# Designing a minibinder for a Chloroflexota E2 family protein

A tryptophan, with its broad, flat indole ring, sits in a loop of E2 family protein E from a Chloroflexota bacterium. That loop and a nearby arginine-rich helix form the site for a 76-residue minibinder.

Target sequence: MTMERRLREVELLRQRYSRVEHGSDLDWLMFKDFPLPSGWDRGSTDILVLIPPGYPETPPDNFYVPNGLRLQSNTVPGNFAEGQEVLGASWAQFSYHAETWTPTHDLWNGDTLVTFMTAVERRLREAN

Starting binder: ENFFEYRNRRIQELREEIEERARSGKIDEKVARRYYEYAFVFGGVDEDAISEDEREEREEFFEREFSELFEKLKSQ

A model of the two together, with the target as the first chain:
């Protein structure tokens, strides 16, 4: 477990996102009041990301929002399943799997939690 | 200049270096795009969005990590 790397990546995320919380073991991230683009039924949402034990060789998989999130049309988003138990509470899961994942020891030249969150933003930008 | 003016100037310097190195063929488009994404990351939180309690730590992190990023780009 590379606690130093995870902590460095959290601090980097905090340069980009104003409200980033994490577990004491750095095994999850919570992005509070994450702004949503147009096309969703609300202006912001919390986003939960689990950091797997094998990170960075194993990327995060899926991401989670509060149950009840809908498209502006009041339809269910794609790749979305509610009622998933995560960290002792119920969340909605967006199924997302990195197409490529190439971490390196050089954060500036490899996949990181920052590149994962960029992909999450891209998924949400496609309000569908 | 205050910290946010300083930060924005430094980020602009990084963008100019990315353009110069891409123009001269020292980095390719994929590498340039990655550095542009990190330039965006470092400029992502406005002055109003952070508490004064967190300000000094975030500024120290910026200076240290941004300098490393810039040095890595220049070594390309």
């Amino acid at each position: 477990m590379t606690m130093e790397r995870r902590l460095r990546e959290v601090e980097l995320l905090r340069q980009r996102y104003s409200r980033v919380e994490h577990g004491s073991d750095l095994d999850w991230l919570m992005f509070k009041d994450f702004p949503l683009p147009s096309g969703w039924d609300r202006g912001s949402t919390d986003i939960l990301v689990l950091i797997p034990p094998g990170y960075p060789e194993t990327p995060p998989d899926n991401f989670y929002v509060p149950n009840g999130l809908r498209l502006q049309s009041n339809t269910v988003p794609g790749n979305f399943a509610e009622g998933q138990e995560v960290l002792g509470a119920s969340w909605a899961q967006f199924s997302y799997h990195a197409e490529t994942w190439t971490p390196t020891h050089d954060l500036w030249n490899g996949d990181t939690l920052v590149t994962f969150m960029t992909a999450v933003e891209r998924r949400l930008r496609e309000a569908n | 200049e205050n910290f946010f003016e300083y930060r924005n100037r430094r980020i602009q310097e990084l963008r100019e270096e990315i353009e110069e190195r891409a123009r001269s063929g020292k980095i390719d488009e994929k590498v340039a795009r990655r550095y542009y994404e990190y330039a965006f990351v470092f400029g992502g939180v406005d002055e109003d969005a952070i508490s004064e309690d967190e300000r000094e730590e975030r500024e120290e992190f910026f200076e240290r990590e941004f300098s490393e990023l810039f040095e890595k780009l220049k070594s390309q």

All structures and binding changes described here are computational predictions, not experimental observations. Each trial makes one or more swaps in the template, the best binder so far.

## Trial 1: E68W

Problem: What happens when Glu68, in binder helix 3, becomes tryptophan?

Solution: The variant is predicted to bind far worse, with no reliable pose. Glu68 forms a salt bridge with target Arg8 and rests against the loop tryptophan, Trp108. A bulky, neutral ring cannot keep that charge pairing, which may explain the loss.

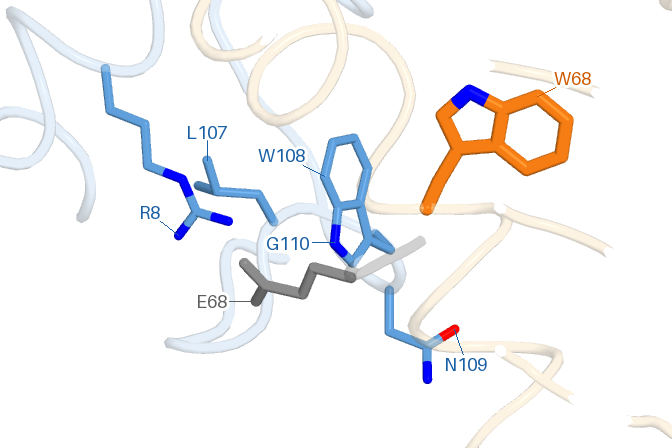
E68W laid onto the template's pose near Arg8 and Trp108, with the old side chain gray, the new one orange and target residues blue. Here and below, any dashes link polar atoms that lie close in one sampled model; some don't hold up in repeat predictions, and the text doesn't count them.

## Trial 2: Y38R

Problem: How does arginine fare in place of Tyr38, in binder helix 2?

Solution: The swap is predicted to impair binding severely, leaving placement uncertain. Tyr38 packs against target Trp108 and Val114 and hydrogen-bonds to Thr112 and the Leu107 backbone. This largely nonpolar patch probably suits a ring better than a charge.

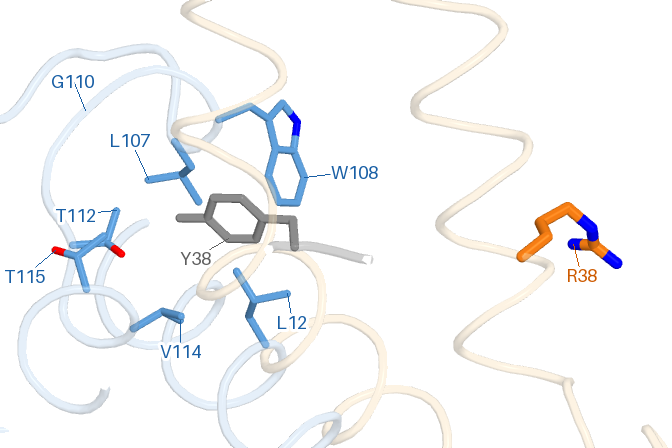
Y38R laid onto the template's pose near target Leu107, Trp108, Thr112 and Val114.

## Trial 3: L69Y

Problem: What does tyrosine do at Leu69, in binder helix 3?

Solution: This is expected to be a much weaker binder, and no dependable complex emerges. Leu69 lies against target Trp108, where a longer, rigid ring may not fit.

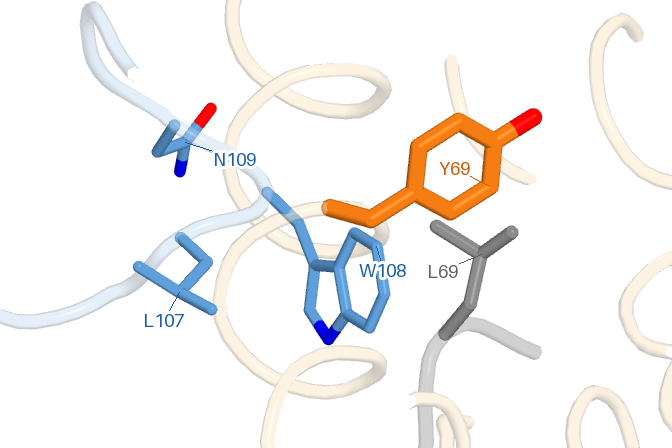
L69Y laid onto the template's pose near target Leu107, Trp108 and Asn109.

## Trial 4: F62H+E68H

Problem: What follows from placing two histidines in binder helix 3?

Solution: Together they are predicted to diminish binding sharply, and the pose becomes unreliable. Binder Phe62 only grazes target Gln15, while Glu68 supplies the bridge to target Arg8. Losing that bridge would fit trial 1, but either swap could be responsible.

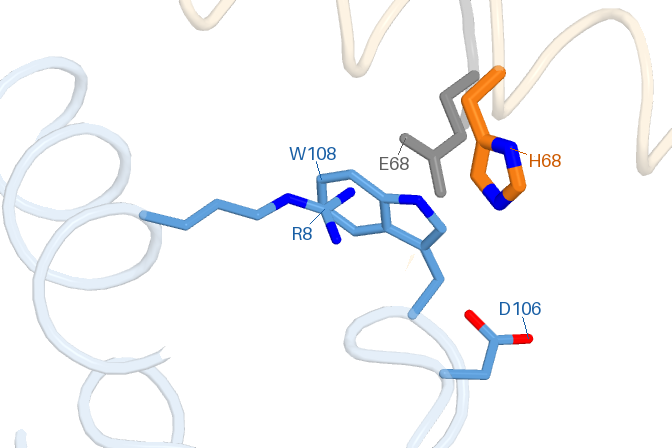
E68H laid onto the template's pose near target Arg8, Asp106 and Trp108.

## Trial 5: R34E+R58F

Problem: What if arginines in binder helices 2 and 3 become glutamate and phenylalanine, respectively?

Solution: The design is predicted to bind far worse and has no trustworthy pose. Binder Arg34 hydrogen-bonds to target Asn109, and binder Arg58 to the backbone of target Arg14. Reversing one charge and removing the other plausibly disrupts both ends of the site.

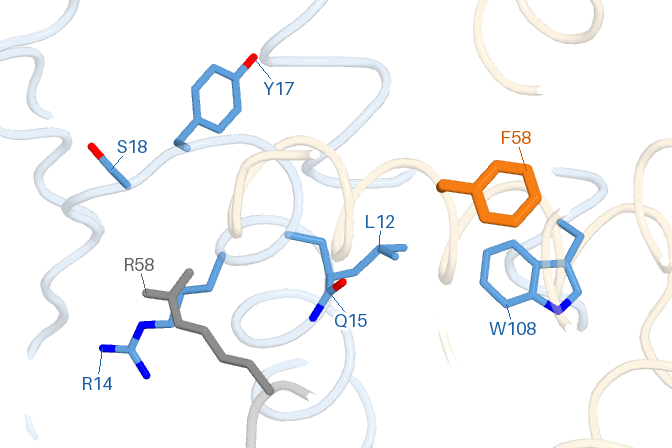
R58F laid onto the template's pose near target Arg14, Gln15 and Ser18.

## Trial 6: V45L

Problem: How does leucine compare with Val45, in the loop after binder helix 2?

Solution: Leucine is predicted to improve binding, and this design becomes the template. Like valine, it packs along target Gln15, Arg16, Tyr17 and Ser18, although the backbone hydrogen bond to Gln15 drops out. Its longer reach may cover this stretch more snugly.

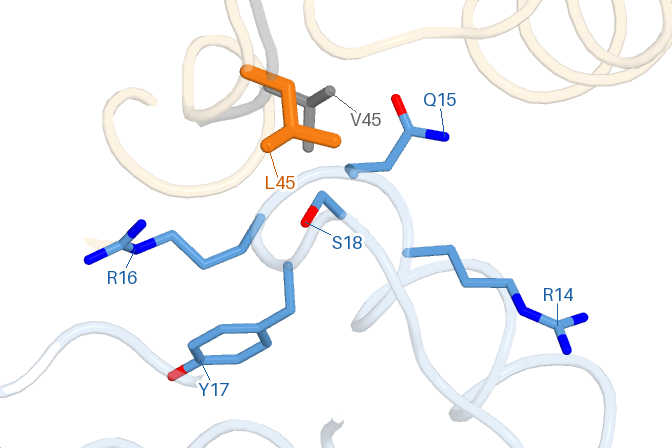
V45L beside target Gln15, Arg16, Tyr17 and Ser18.

## Trial 7: F61Q+L69F

Problem: What results when binder helix 3 loses one phenylalanine and gains another?

Solution: The pair is predicted to impair binding greatly. Binder Phe61 covers target Glu11, Leu12 and Gln15, whereas glutamine reaches only Glu11. The new Phe69 still meets target Trp108, but binder Phe42 and Glu65 lose touch with it. Both thinner packing and crowding could contribute.

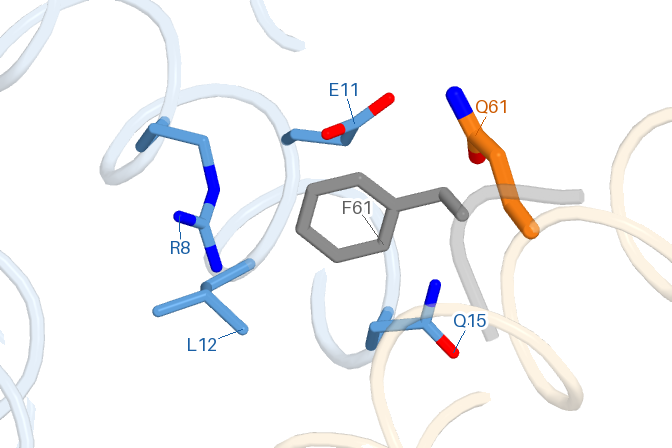
F61Q beside target Glu11, Leu12 and Gln15.

## Trial 8: R34Y+Q76N

Problem: What comes of tyrosine at binder position 34 and asparagine at the C-terminus?

Solution: Binding is predicted to stay about the same, so the template stands. Tyr34 keeps arginine's contact with target Asn109 and adds Gly110 and Thr115, while Asn76 makes no lasting contact. Binder Lys72 loses its salt bridge to target Asp106, perhaps offsetting the gains.

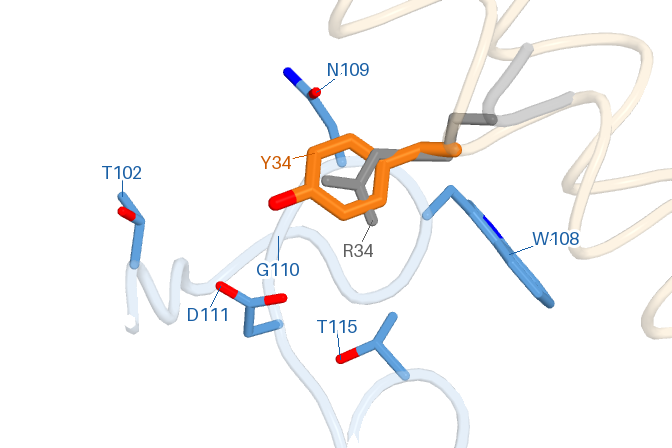
R34Y beside target Asn109, Gly110 and Thr115.

## Trial 9: R58E+K72N

Problem: What is the effect of replacing two positive residues in binder helix 3?

Solution: The variant is expected to bind about as well, and the template is unchanged. Glu58 hydrogen-bonds to target Gln15 instead of the Arg14 backbone. Asn72 stays on target Trp108 and trades the Asp106 salt bridge for a hydrogen bond to Asn109. The new polar contacts seem to compensate for the old.

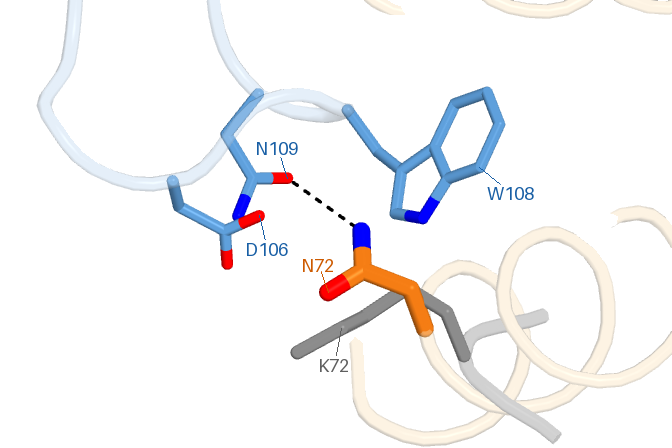
K72N beside target Asp106, Trp108 and Asn109.

## Trial 10: Y38F+A49Q

Problem: What if binder Tyr38 loses its hydroxyl and loop residue Ala49 becomes glutamine?

Solution: This is expected to be a stronger binder, and both swaps enter the template. Phe38 gives up the hydrogen bond to target Leu107 but packs against Leu12, Leu107, Trp108 and Val114. Binder Val41 also gains contact with target Leu12 and Arg16, while Gln49 merely brushes Ser18. Closer nonpolar packing is a plausible cause, though neither swap is tested alone.

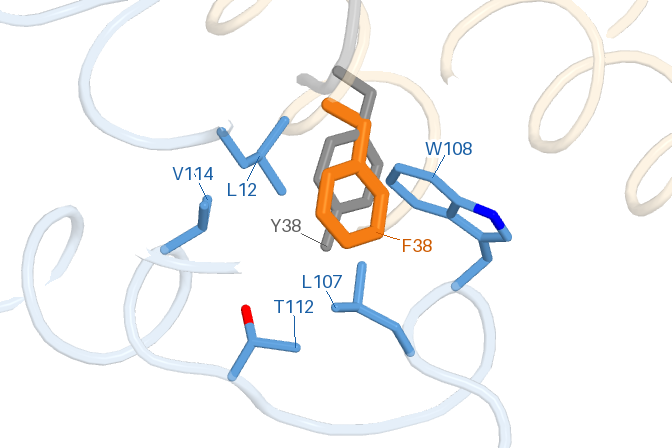
Y38F beside target Leu12, Leu107, Trp108 and Val114.

## Trial 11: K30A

Problem: What happens when binder Lys30 is trimmed to alanine?

Solution: The swap is predicted to diminish binding markedly. Lysine only skims target Thr102, and alanine has no stable contact. Binder Tyr35 loses a hydrogen bond to target Asn109 as binder Arg34 gains one. These small changes do not explain so large a drop.

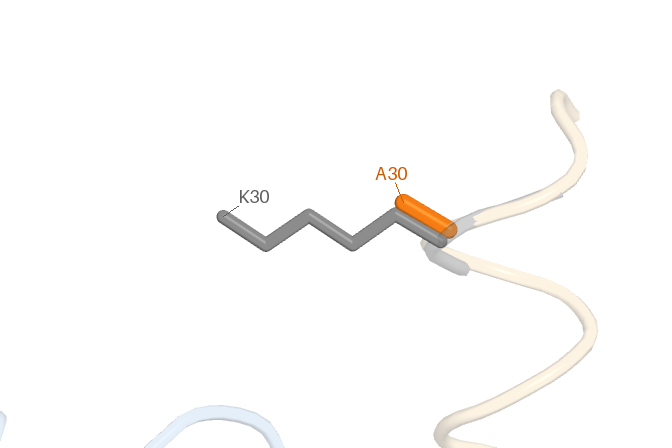
K30A with the old binder laid onto the new pose and no target residue close enough to draw.

## Trial 12: K30Q+L45I

Problem: How do glutamine at binder position 30 and isoleucine at 45 fare?

Solution: The combination is predicted to bind much worse. Gln30 reaches target Asn109, and Ile45 keeps leucine's packing partners but lacks the backbone hydrogen bond to target Gln15 seen in the current template. Binder Phe38 also loses target Leu12. Since K30A alone is costly, isoleucine cannot simply be blamed.

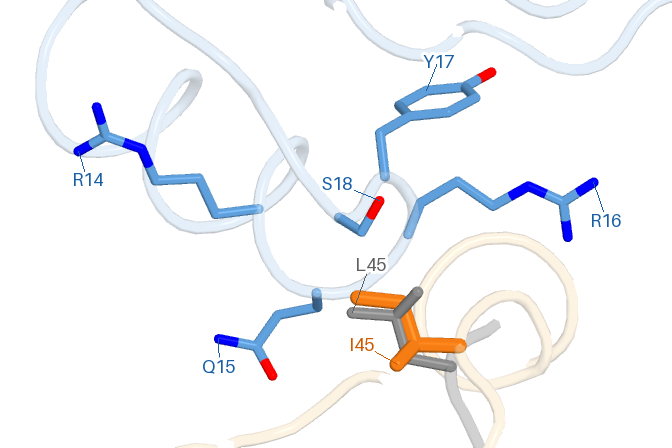
L45I beside target Gln15, Arg16, Tyr17 and Ser18.

## Trial 13: K30L+R34E

Problem: What if binder helix 2 takes leucine at 30 and glutamate at 34?

Solution: A far weaker binder is expected, with no credible pose. In the template, Arg34 lies against target Asn109 and Gly110. Target Asp106 and Asp111 make this loop acidic, so it may repel glutamate, though losing binder Lys30 could suffice.

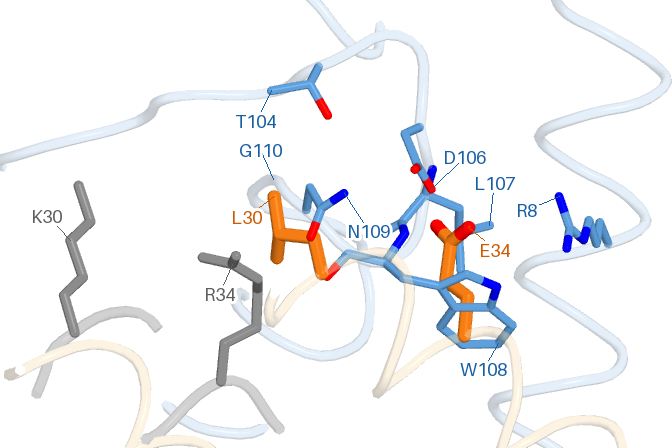
K30L+R34E laid onto the template's pose near target Asp106, Trp108, Asn109 and Gly110.

## Trial 14: F42A+E65K

Problem: What do alanine at 42 in binder helix 2 and lysine at 65 in helix 3 do?

Solution: They are predicted to impair binding heavily, leaving the complex ill-defined. Binder Phe42 spans target Leu12, Gln15 and Trp108, and binder Glu65 pairs with target Arg8. Alanine probably leaves a cavity, while lysine would face a like charge.

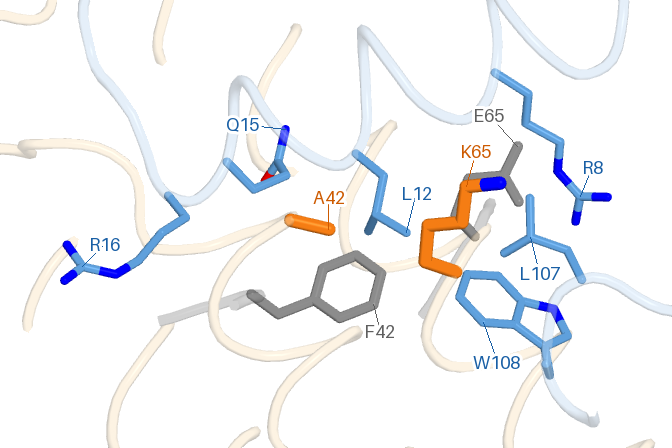
F42A+E65K laid onto the template's pose near target Arg8, Leu12, Gln15 and Trp108.

## Trial 15: R34M+E65A

Problem: What follows when binder Arg34 becomes methionine and Glu65 becomes alanine?

Solution: The design is predicted to bind far worse. The pose shifts, with Met34 against target Trp108 and Asn109, and Ala65 scarcely reaching Trp108 and lacking the Arg8 salt bridge. Binder Phe38 loses target Leu12 and Val114, suggesting poorer nonpolar packing.

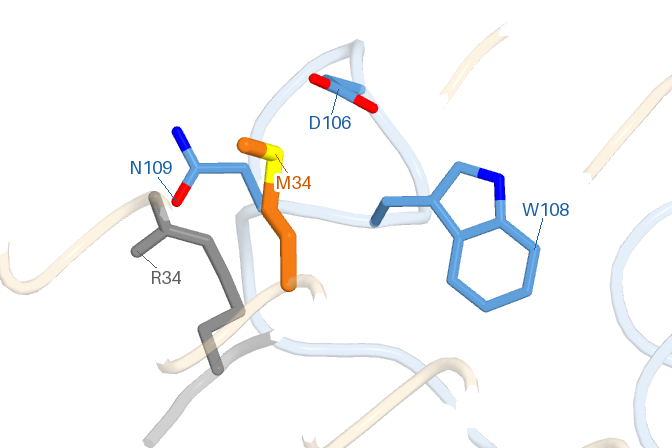
R34M beside target Asp106, Trp108 and Asn109, with the old binder laid onto the new pose.

## Trial 16: E65A

Problem: What does alanine at binder position 65 do by itself?

Solution: It is predicted to boost binding and joins the template. Ala65 packs on target Trp108 without bridging to Arg8. Binder Arg34 now hydrogen-bonds to target Asn109, and binder Arg58 to the Ser18 backbone. A small, helix-favoring residue may let the binder settle better. The comparison also implicates R34M in trial 15, at least alongside Ala65.

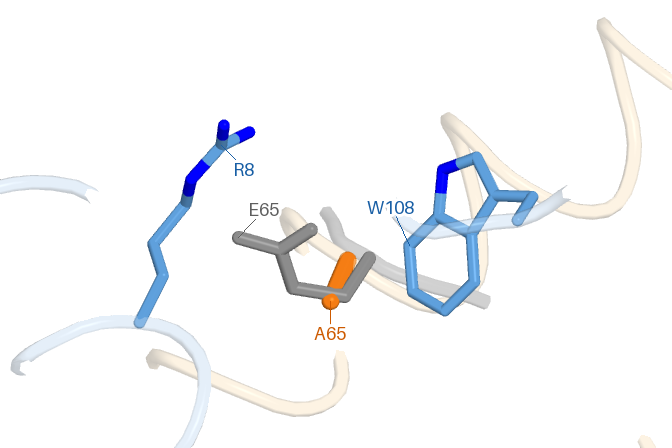
E65A beside target Arg8 and Trp108.

## Trial 17: E37N+G43S

Problem: How do asparagine at 37 and serine at 43 affect binder helix 2?

Solution: They are predicted to diminish binding steeply. Neither original residue has a lasting target contact, whereas Asn37 hydrogen-bonds to the target Trp108 backbone and Ser43 grazes Arg16. However, the pose moves, and binder Phe42 loses target Leu12. The new contacts may come at the expense of central packing.

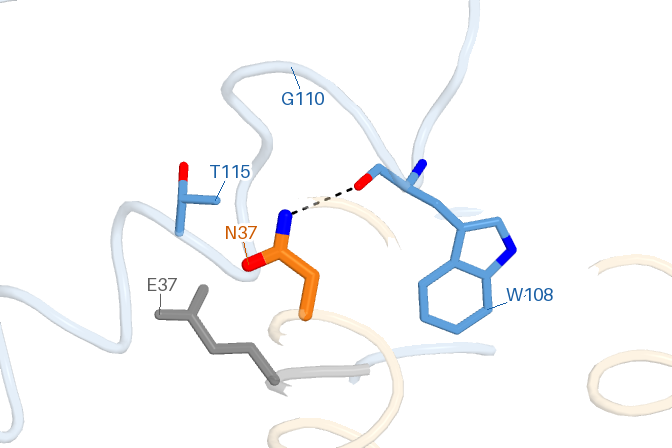
E37N beside target Trp108, Gly110 and Thr115.

## The final design

The best design, from trial 16, carries Y38F+V45L+A49Q+E65A. It is predicted to bind far better than the start, with a confidently modelled interface.

Final binder: ENFFEYRNRRIQELREEIEERARSGKIDEKVARRYYEFAFVFGGLDEDQISEDEREEREEFFERAFSELFEKLKSQ

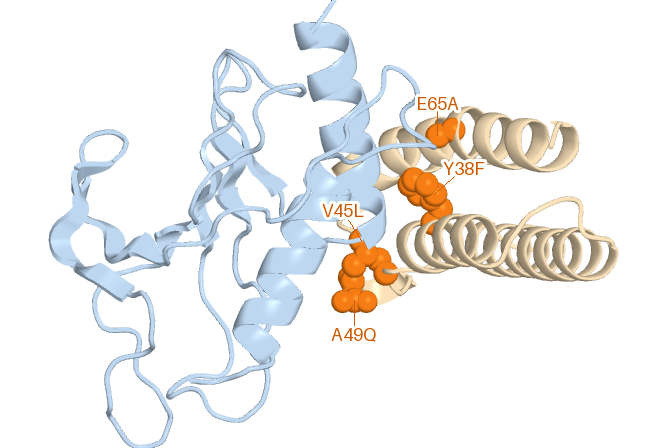
The final complex, with the target pale blue, the binder pale orange and side chains that differ from the start as orange spheres.

## What this target wants

The predictions favor nonpolar packing around target Trp108 and Leu12. Binder Phe38, Ala65 and Leu69 meet the tryptophan, Val41 and Phe61 meet the leucine, and Phe42 spans both. Leucine at binder position 45 covers target Gln15 through Ser18.

At the rim, they favor keeping binder Glu68 opposite target Arg8, and Arg34 beside target Asn109, although tyrosine appears tolerable at 34. Binder positions 58 and 72 accept other polar residues when swapped together. Lys30 is worth keeping, for reasons its contacts leave unclear.

The predictions disfavor arginine at binder position 38, tryptophan at 68, tyrosine at 69 and methionine at 34. Paired swaps suggest, less firmly, avoiding glutamate at 34, lysine at 65, and the loss of the rings at 42 and 61.